# Side-chain substitutions in a minibinder against an Aquirufa DUF4440 protein

## The target surface

The binder covered a largely hydrophobic face of the DUF4440 domain-containing protein from Aquirufa, formed by β-strands and bordered by loops. The 63-residue minibinder laid two helices across this surface. All structures and effects described here came from computation and interface scoring, and none from experiment.

Target sequence: MRNGFYLSLLFILLGLSDLHAQTPLDSLHQPIIRFFDGFSQLNTALFRQNTTPDFILLEAGMIWNIDTLVNKVKPNPTIAYERKNSFTFLTSEQKGDVAWVTYWNQAEIHRGDQIRNVRWLESVVLVRQSGRWKIRLMHSTPMPK

Starting binder sequence: MKELLKALIKALKMIMKTLFEAYQEYKKKNGGSPSAEEVKKKYFATMRILKKVLDALEKAEKQ

The predicted pose of the binder on its target:
């Protein structure tokens, strides 16, 4: 038996182990950030790509589905539009293929000469499907500064 | 299936706890302002729905 063969096999096994051990909090946070890029980029495909088919949003005593969100975004605005979201993540926890994340979400929204600053407390439940984390449930409660 | 329900129940309880704590801090800082009444209304409406979802999940887990 050749010593170089055992060293090569050990390196491969260590590499695979390290890859699995590096599934960081970013894998939970990125679907949330990309979801809200749907509003910033006026790209409703980002809502669908980062949610499960049975996604629901709980907002202000209302329950919305993804179609409701898609209908609220106008892809070709008639006035200048810019939106930037900033996130402060509070709790990010996981149990198996279910995770839950809570965060402050703050947006500065420009429409023509008008500027709105909004802030929400939000939380999501994510599920892992085919190795990807997708949002199953979102709640959003406005809490301005 | 049953592990999924347990994880969802835990997730909702933590989400409701976090929302409660955030609202208590908001109320402490902003109580009495005109905008605080609108925030209060939306908070209680959201918590009511979360409670109903949690109750439904807990009922499903016991069956």
């Amino acid at each position: 038996m050749r010593n170089g063969f055992y060293l090569s096999l050990l390196f491969i096994l260590l590499g695979l182990s390290d890859l699995h051990a590096q599934t960081p909090l970013d894998s939970l946070h990125q679907p949330i950030i990309r979801f809200f890029d749907g509003f910033s980029q006026l790209n409703t495909a980002l809502f669908r790509q980062n949610t499960t088919p049975d996604f629901i949003l709980l907002e202000a005593g209302m329950i919305w589905n993804i179609d409701t969100l898609v209908n609220k975004v106008k892809p070709n605005p008639t006035i200048a539009y810019e939106r930037k979201n900033s996130f402060t993540f509070l709790t990010s926890e996981q149990k198996g293929d279910v995770a839950w994340v809570t965060y402050w979400n703050q947006a500065e929204i420009h429409r023509g000469d008008q500027i709105r600053n909004v802030r929400w407390l939000e939380s999501v439940v994510l599920v892992r499907q085919s190795g990807r984390w997708k949002i199953r449930l979102m709640h959003s409660t406005p809490m301005p500064k | 299936m049953k592990e999924l329900l347990k994880a969802l129940i835990k997730a909702l309880k933590m989400i409701m706890k976090t929302l409660f704590e955030a609202y208590q801090e908001y109320k402490k800082k902003n109580g009495g302002s005109p905008s605080a009444e609108e925030v209060k209304k939306k908070y209680f409406a959201t918590m009511r729905i979360l409670k109903k979802v949690l109750d439904a999940l807990e009922k499903a887990e016991k069956q």

Binder helix 1 ran from target Val98 and Trp100, past Ser123 and Leu121, to Met143. Helix 2 returned from there toward target Leu58, Gly61 and Ile63. Each variant was made from, and compared with, the best design so far. Residues below belong to the binder unless assigned to the target.

## The two helices along the strands and loops

The variant combining L8W and A45Y ranked far worse than the starting design. Leu8 had rested on target Val98, while Ala45 had only grazed the target loop at Ala60 and Gly61. Two aromatic rings may have been too bulky, but the complex could not be modelled reliably.

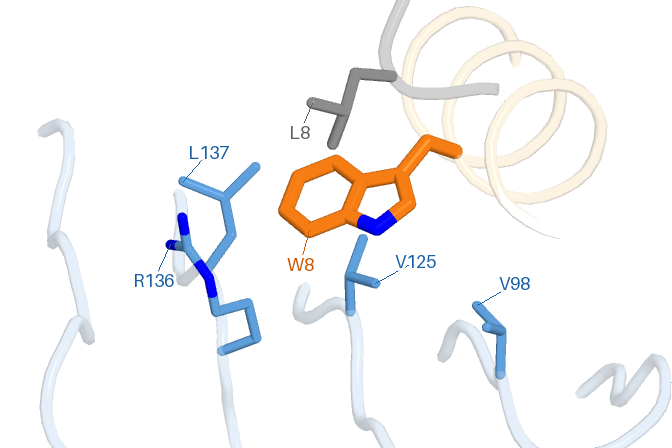
L8W is shown near target Val98 and Val125, with the old side chain gray, the new one orange and target residues blue. In every panel, a dashed line is a polar contact in that particular model; the description keeps to bonds found in a majority of the models.

With L12V, L19A and A45G, the binder was far inferior by the score, and its placement was uncertain. Leu19 had packed against target Leu121, His139 and Thr141, whereas Leu12 and Ala45 made marginal contacts. Shortening Leu19 plausibly left a gap, and glycine may also have loosened helix 2.

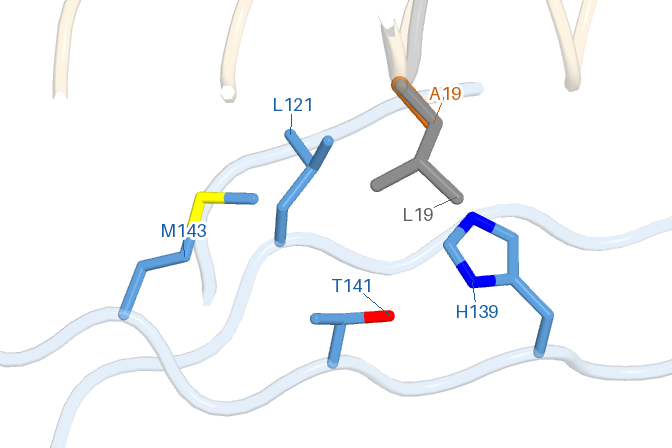
L19A is overlaid on the earlier pose, among target Leu121, His139 and Thr141.

T18M, Y23L and L50Y together greatly underperformed in silico. The original residues had contacted target Thr102, Met143 and Leu58, respectively. No dependable arrangement emerged, so the contacts could not show which change in size or polarity mattered.

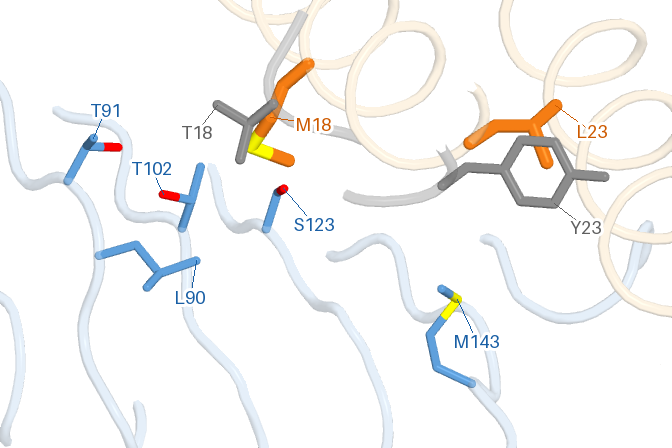
T18M and Y23L appear with target Thr102, Ser123 and Met143.

The helix 2 pair K42A and A45K ranked better and was carried forward. Lys42 had lain against target Ala60 and Pro142, and Ala42 retained only Ala60. Lys45 packed on target Gly61, which alanine had scarcely reached. A long side chain may suit position 45 better than 42, although neither substitution was isolated. The gain came despite losing the contacts of Tyr23 with target Met143 and Val39 with target Pro144, and the hydrogen bond from Thr46 to the target Ala60 backbone.

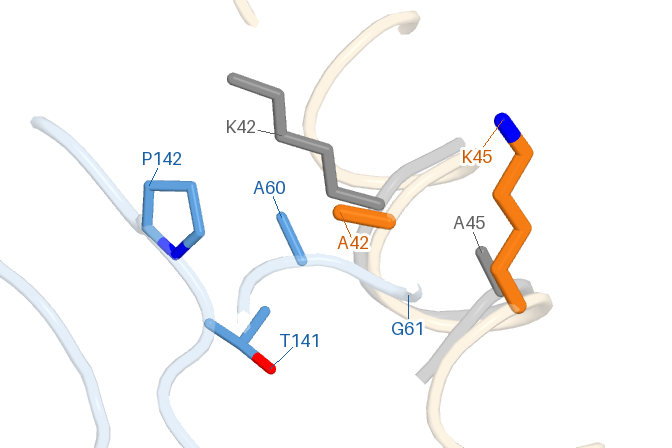
K42A and A45K are drawn beside target Ala60, Gly61 and Pro142.

## Helix 1 and its neighbours on helix 2

A variant carrying L8Y and K45Q was expected to be a much weaker binder. Tyr8 met target Val125 instead of Val98, while Gln45 kept the contact with target Gly61. Ala22 lost target Trp104, although Leu4 gained target Val98 and Tyr26 hydrogen-bonded to the target Pro144 backbone. The ring may have disturbed the seating of helix 1, but the lost charge at position 45 could also have contributed.

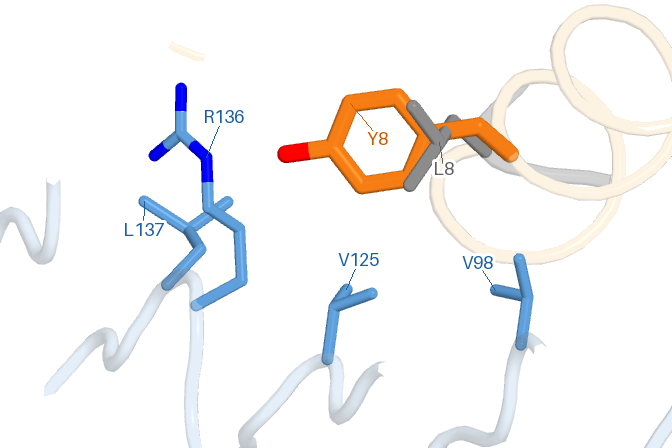
L8Y is shown among target Val98, Val125 and Leu137.

I15L with Y26E made the design much less likely to bind, by the model. Ile15 had sat on target Ser123 and Tyr26 on target Met143. The new contacts were unresolved, but a charged carboxylate would be a poor substitute for a ring lying against methionine.

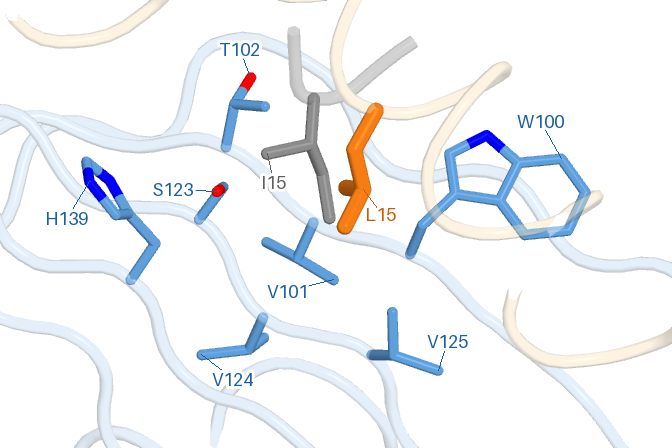
I15L appears with target Trp100, Ser123 and His139.

Pairing I15A with Y43E gave a far worse ranking and no reliable structure. Alanine removed most of the side chain that had covered target Ser123. Tyr43 had only brushed target Thr141, so any cost of glutamate there may have arisen within the binder itself.

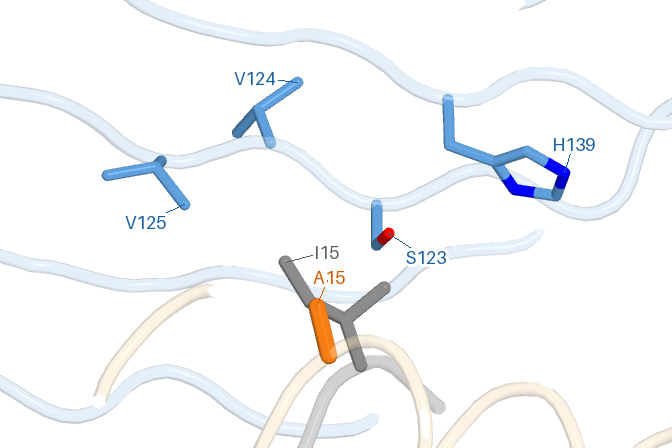
I15A is drawn near target Ser123, Val125 and His139.

The combination of L12M and Y26F was far inferior by the score. Leu12 had lightly touched target Leu137, and Tyr26 had leaned on target Met143. Both substitutions were conservative, yet the binder found no clear position. The missing hydroxyl or the more flexible methionine may have mattered, though the earlier contacts did not explain so large an effect.

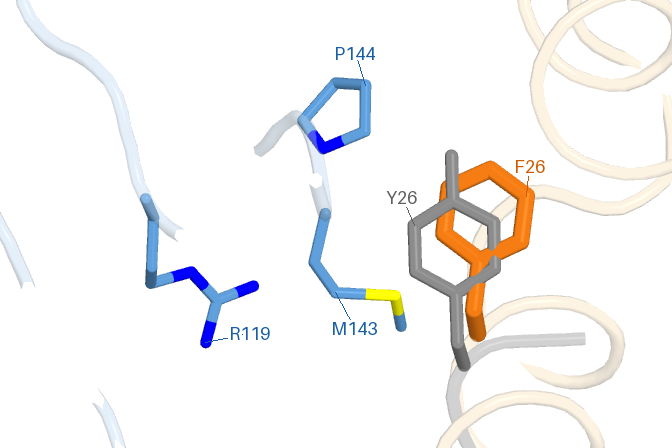
Y26F is shown beside target Arg119, Met143 and Pro144.

The variant with L8K and M14A outperformed the best design so far in silico and replaced it. Position 8 moved from target Val98 to Leu137. Met14 had packed on target Trp100, whereas Ala14 only skimmed target Thr91 and Thr102. The binder shifted: Leu4 reached target Arg136, Ala7 exchanged target Lys95 and Val98 for Trp100 and Val125, and Ala11 lost its packing on target Trp100. A smaller residue at position 14 may have let the helix settle differently around the tryptophan, but its effect was not separated from that of lysine.

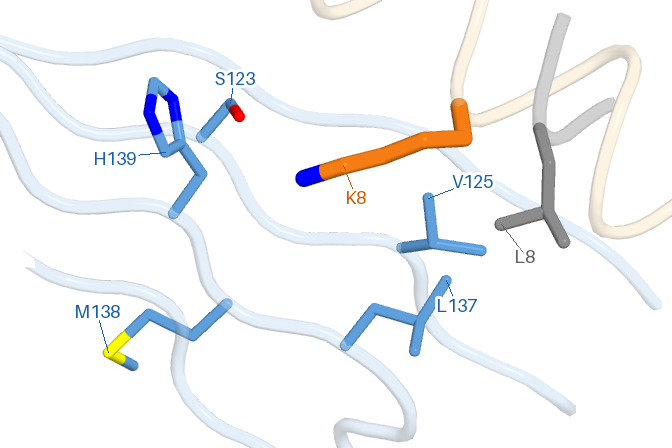
L8K appears near target Val125 and Leu137, with the old binder laid onto the new pose.

## The ends and centre of the interface

L4W and L12T produced a design predicted to bind much more weakly, with no well-defined complex. In the shifted pose, Leu4 had contacted target Val98 and Arg136, and Leu12 had contacted target His139. Tryptophan may have crowded the first site, while threonine offered less nonpolar surface at the second.

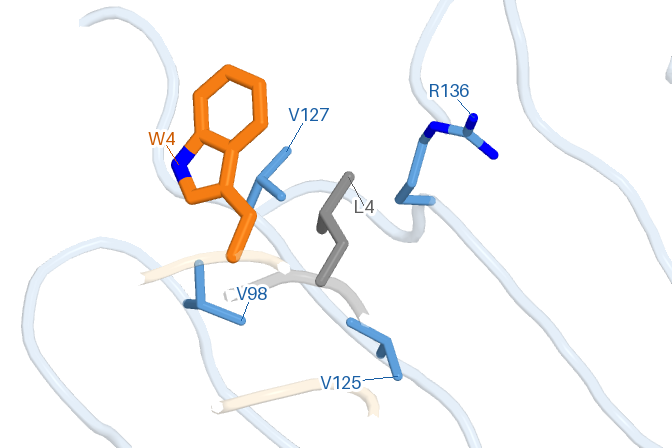
L4W is superimposed on the earlier pose beside target Val98 and Arg136.

M1D plus S35E ranked far worse. Position 1 had no lasting target contact in either form, and position 35, on helix 2, touched target Pro144 in both. The contacts did not explain the result, though added negative charge was a possible cause.

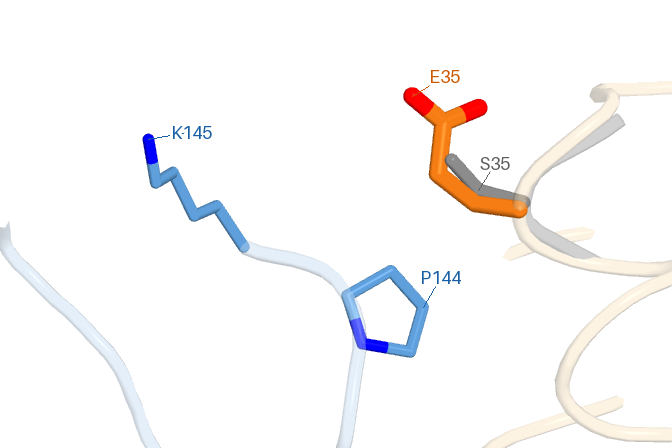
S35E is shown next to target Pro144 and Lys145.

By the model, L4A with A7I was much less likely to bind. Alanine shortened the side chain that had reached target Val98 and Arg136, and isoleucine added a branch where Ala7 already met target Trp100 and Val125. Lost packing and crowding were both plausible, but no trustworthy structure distinguished them.

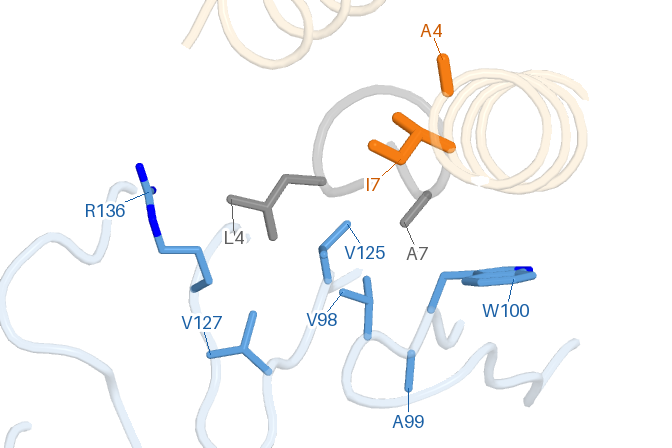
A7I and L4A are overlaid on the earlier pose near target Val98, Trp100, Val125 and Arg136.

The variant bearing A11L and L12F underperformed by a wide margin in silico and could not be placed with confidence. Ala11 had faced target Trp100, Thr102 and Ser123 with little contact, and Leu12 had rested on target His139. The space beneath the helix was perhaps too shallow for both enlargements.

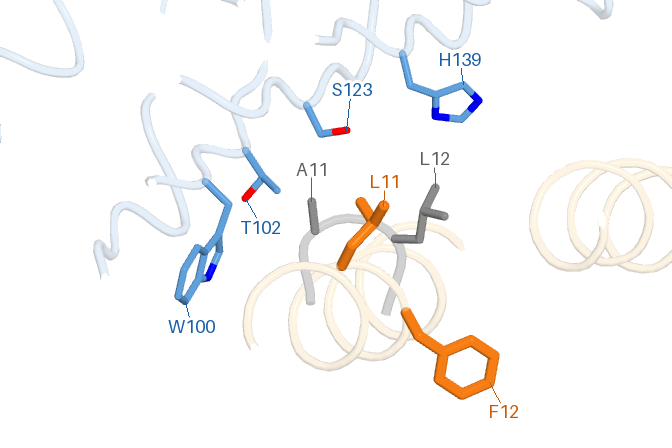
L12F and A11L are laid onto the earlier pose with target Trp100, Ser123 and His139.

K10E with A11T was inferior by the score. Glu10 stayed on target Trp100, as lysine had, and Thr11 packed on target Trp100 and Ser123, which alanine had only grazed. Ala14 gained target Thr102, but Lys8, Leu12 and Ile49 lost target Leu137, His139 and Leu58, respectively. Extra bulk at position 11 may have bought local contact at the expense of packing elsewhere.

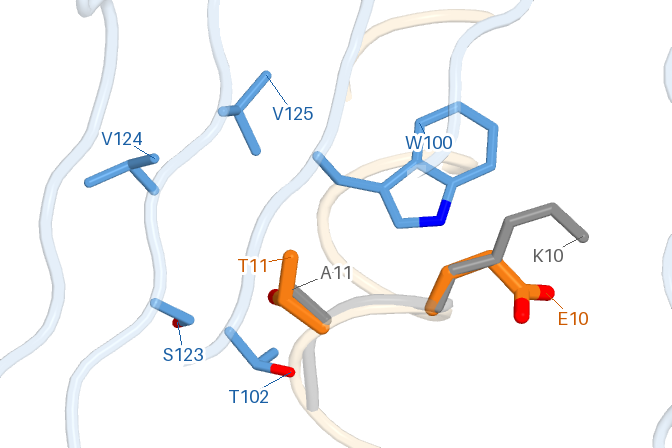
A11T and K10E appear by target Trp100 and Ser123, with the old binder laid onto the new pose.

## The strand face and the Met143 loop

Introducing L19V and Y26I gave a design expected to be a far weaker binder. Leu19 had packed on target Leu121 and Met143. Tyr26 had lain along target Pro144 and Lys145, hydrogen-bonding to target Arg119 and the Pro144 backbone. The new geometry was uncertain, but an isoleucine side chain cannot form those bonds, and valine has less reach than leucine.

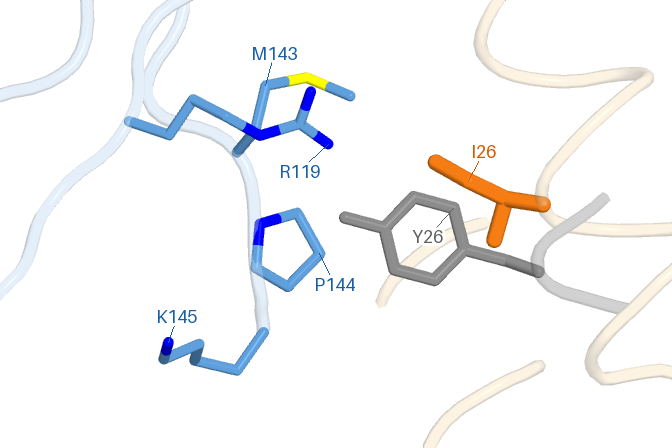
Y26I is overlaid on the earlier pose beside target Arg119, Pro144 and Lys145.

A7Y together with L19W ranked much worse, without a settled binding mode. Large rings replaced Ala7, against target Trp100 and Val125, and Leu19, against target Leu121 and Met143. Either could have held helix 1 away from the strands.

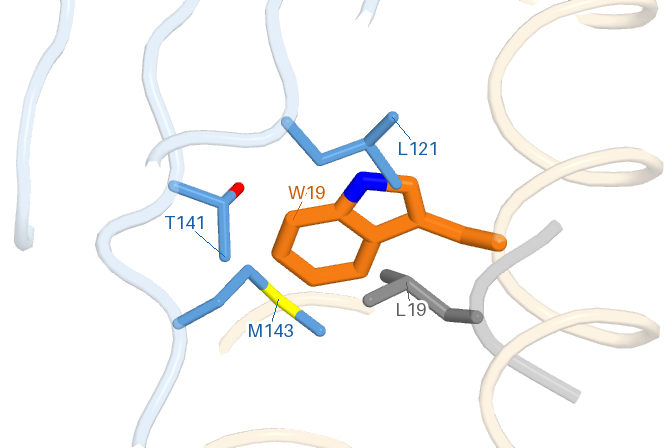
L19W is placed on the earlier pose among target Leu121, Thr141 and Met143.

A11Y and V39W left the design far less likely to bind, by the model, and its orientation unresolved. Tyrosine probably exceeded the space around Ala11 near target Trp100. Tryptophan may likewise have disrupted the fit of the compact Val39 against target Met143 and Pro144.

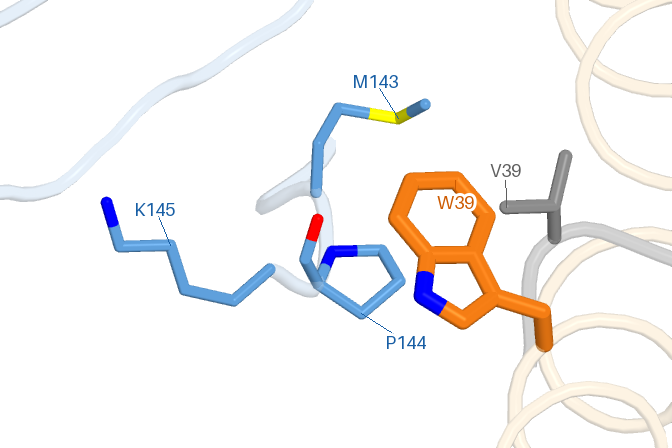
V39W is superimposed on the earlier pose near target Met143 and Pro144.

The variant combining L5I, K8L and K10M was superior by the score and became the best design so far. Position 5 still made no steady target contact. The restored Leu8 met target Val98, where lysine had met Leu137. Met10 kept the contact with target Trp100 and added target Lys95. The binder shifted again: Ala7 returned from target Trp100 and Val125 to Lys95 and Val98, Ala11 regained target Trp100, and Leu4 left target Arg136. Nonpolar side chains plausibly suited this patch, although Lys8 had also been part of an improvement, so leucine alone could not be credited.

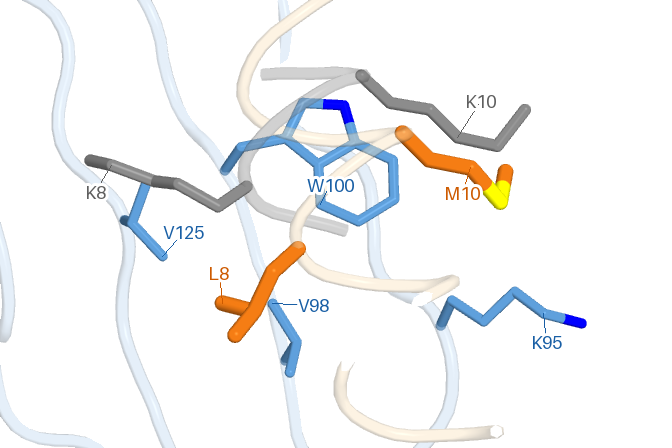
K8L and K10M appear with target Lys95, Val98 and Trp100, with the old binder laid onto the new pose.

A11M with L19A strongly underperformed in silico and yielded no reliable complex. Ala11 had fitted against target Trp100 and Val125, and Leu19 against target Leu121, His139 and Thr141. The pair probably overfilled one site while hollowing out the other.

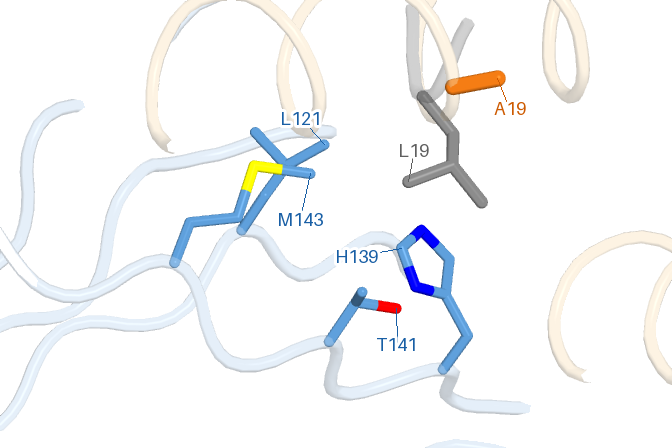
L19A is laid onto the earlier pose beside target Leu121, His139 and Thr141.

## The interface as a whole

The best design overall carried L5I, K10M, M14A, K42A and A45K. It ranked far better than the starting design, and its interface was predicted with confidence.

Final binder sequence: MKELIKALIMALKAIMKTLFEAYQEYKKKNGGSPSAEEVKKAYFKTMRILKKVLDALEKAEKQ

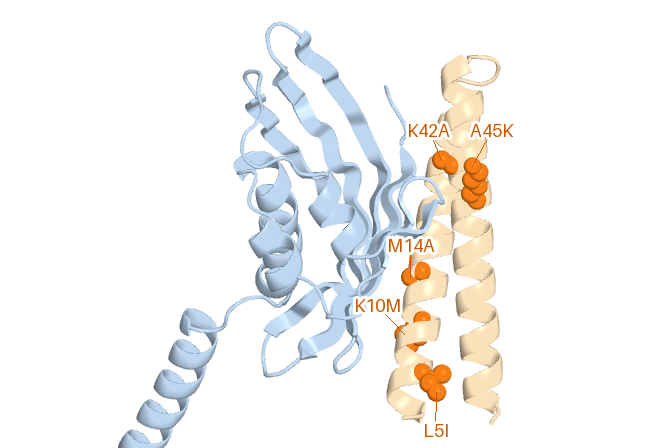
The final complex is shown with the target pale blue, the binder pale orange and side chains that differ from the start as orange spheres.

The predictions favored a first helix lying close to the strands, with alanine at positions 7, 11 and 14 around target Val98 and Trp100, flanked by nonpolar Leu8 and Met10. Medium-sized aliphatic residues carried the centre: Ile15 on target Ser123, and Leu19 on target Leu121, His139 and Thr141. Thr18 hydrogen-bonded to target Thr102, Ala22 fitted against target Trp104, and Tyr26 offered both a ring and a hydroxyl to the target Met143–Pro144 loop. On helix 2, the predictions favored Ala42 with Lys45 beside target Ala60 and Gly61, while Val39 met target Met143 and Thr46, Ile49 and Leu50 covered target Leu58.

The computed rankings argued against aromatic residues at position 8, enlarging positions 7 or 11, resizing Leu19, and replacing Leu12, Ile15 or Tyr26. Every variant that added an acidic residue also ranked lower. Because substitutions always came in combination, these preferences remained inferences from the predictions.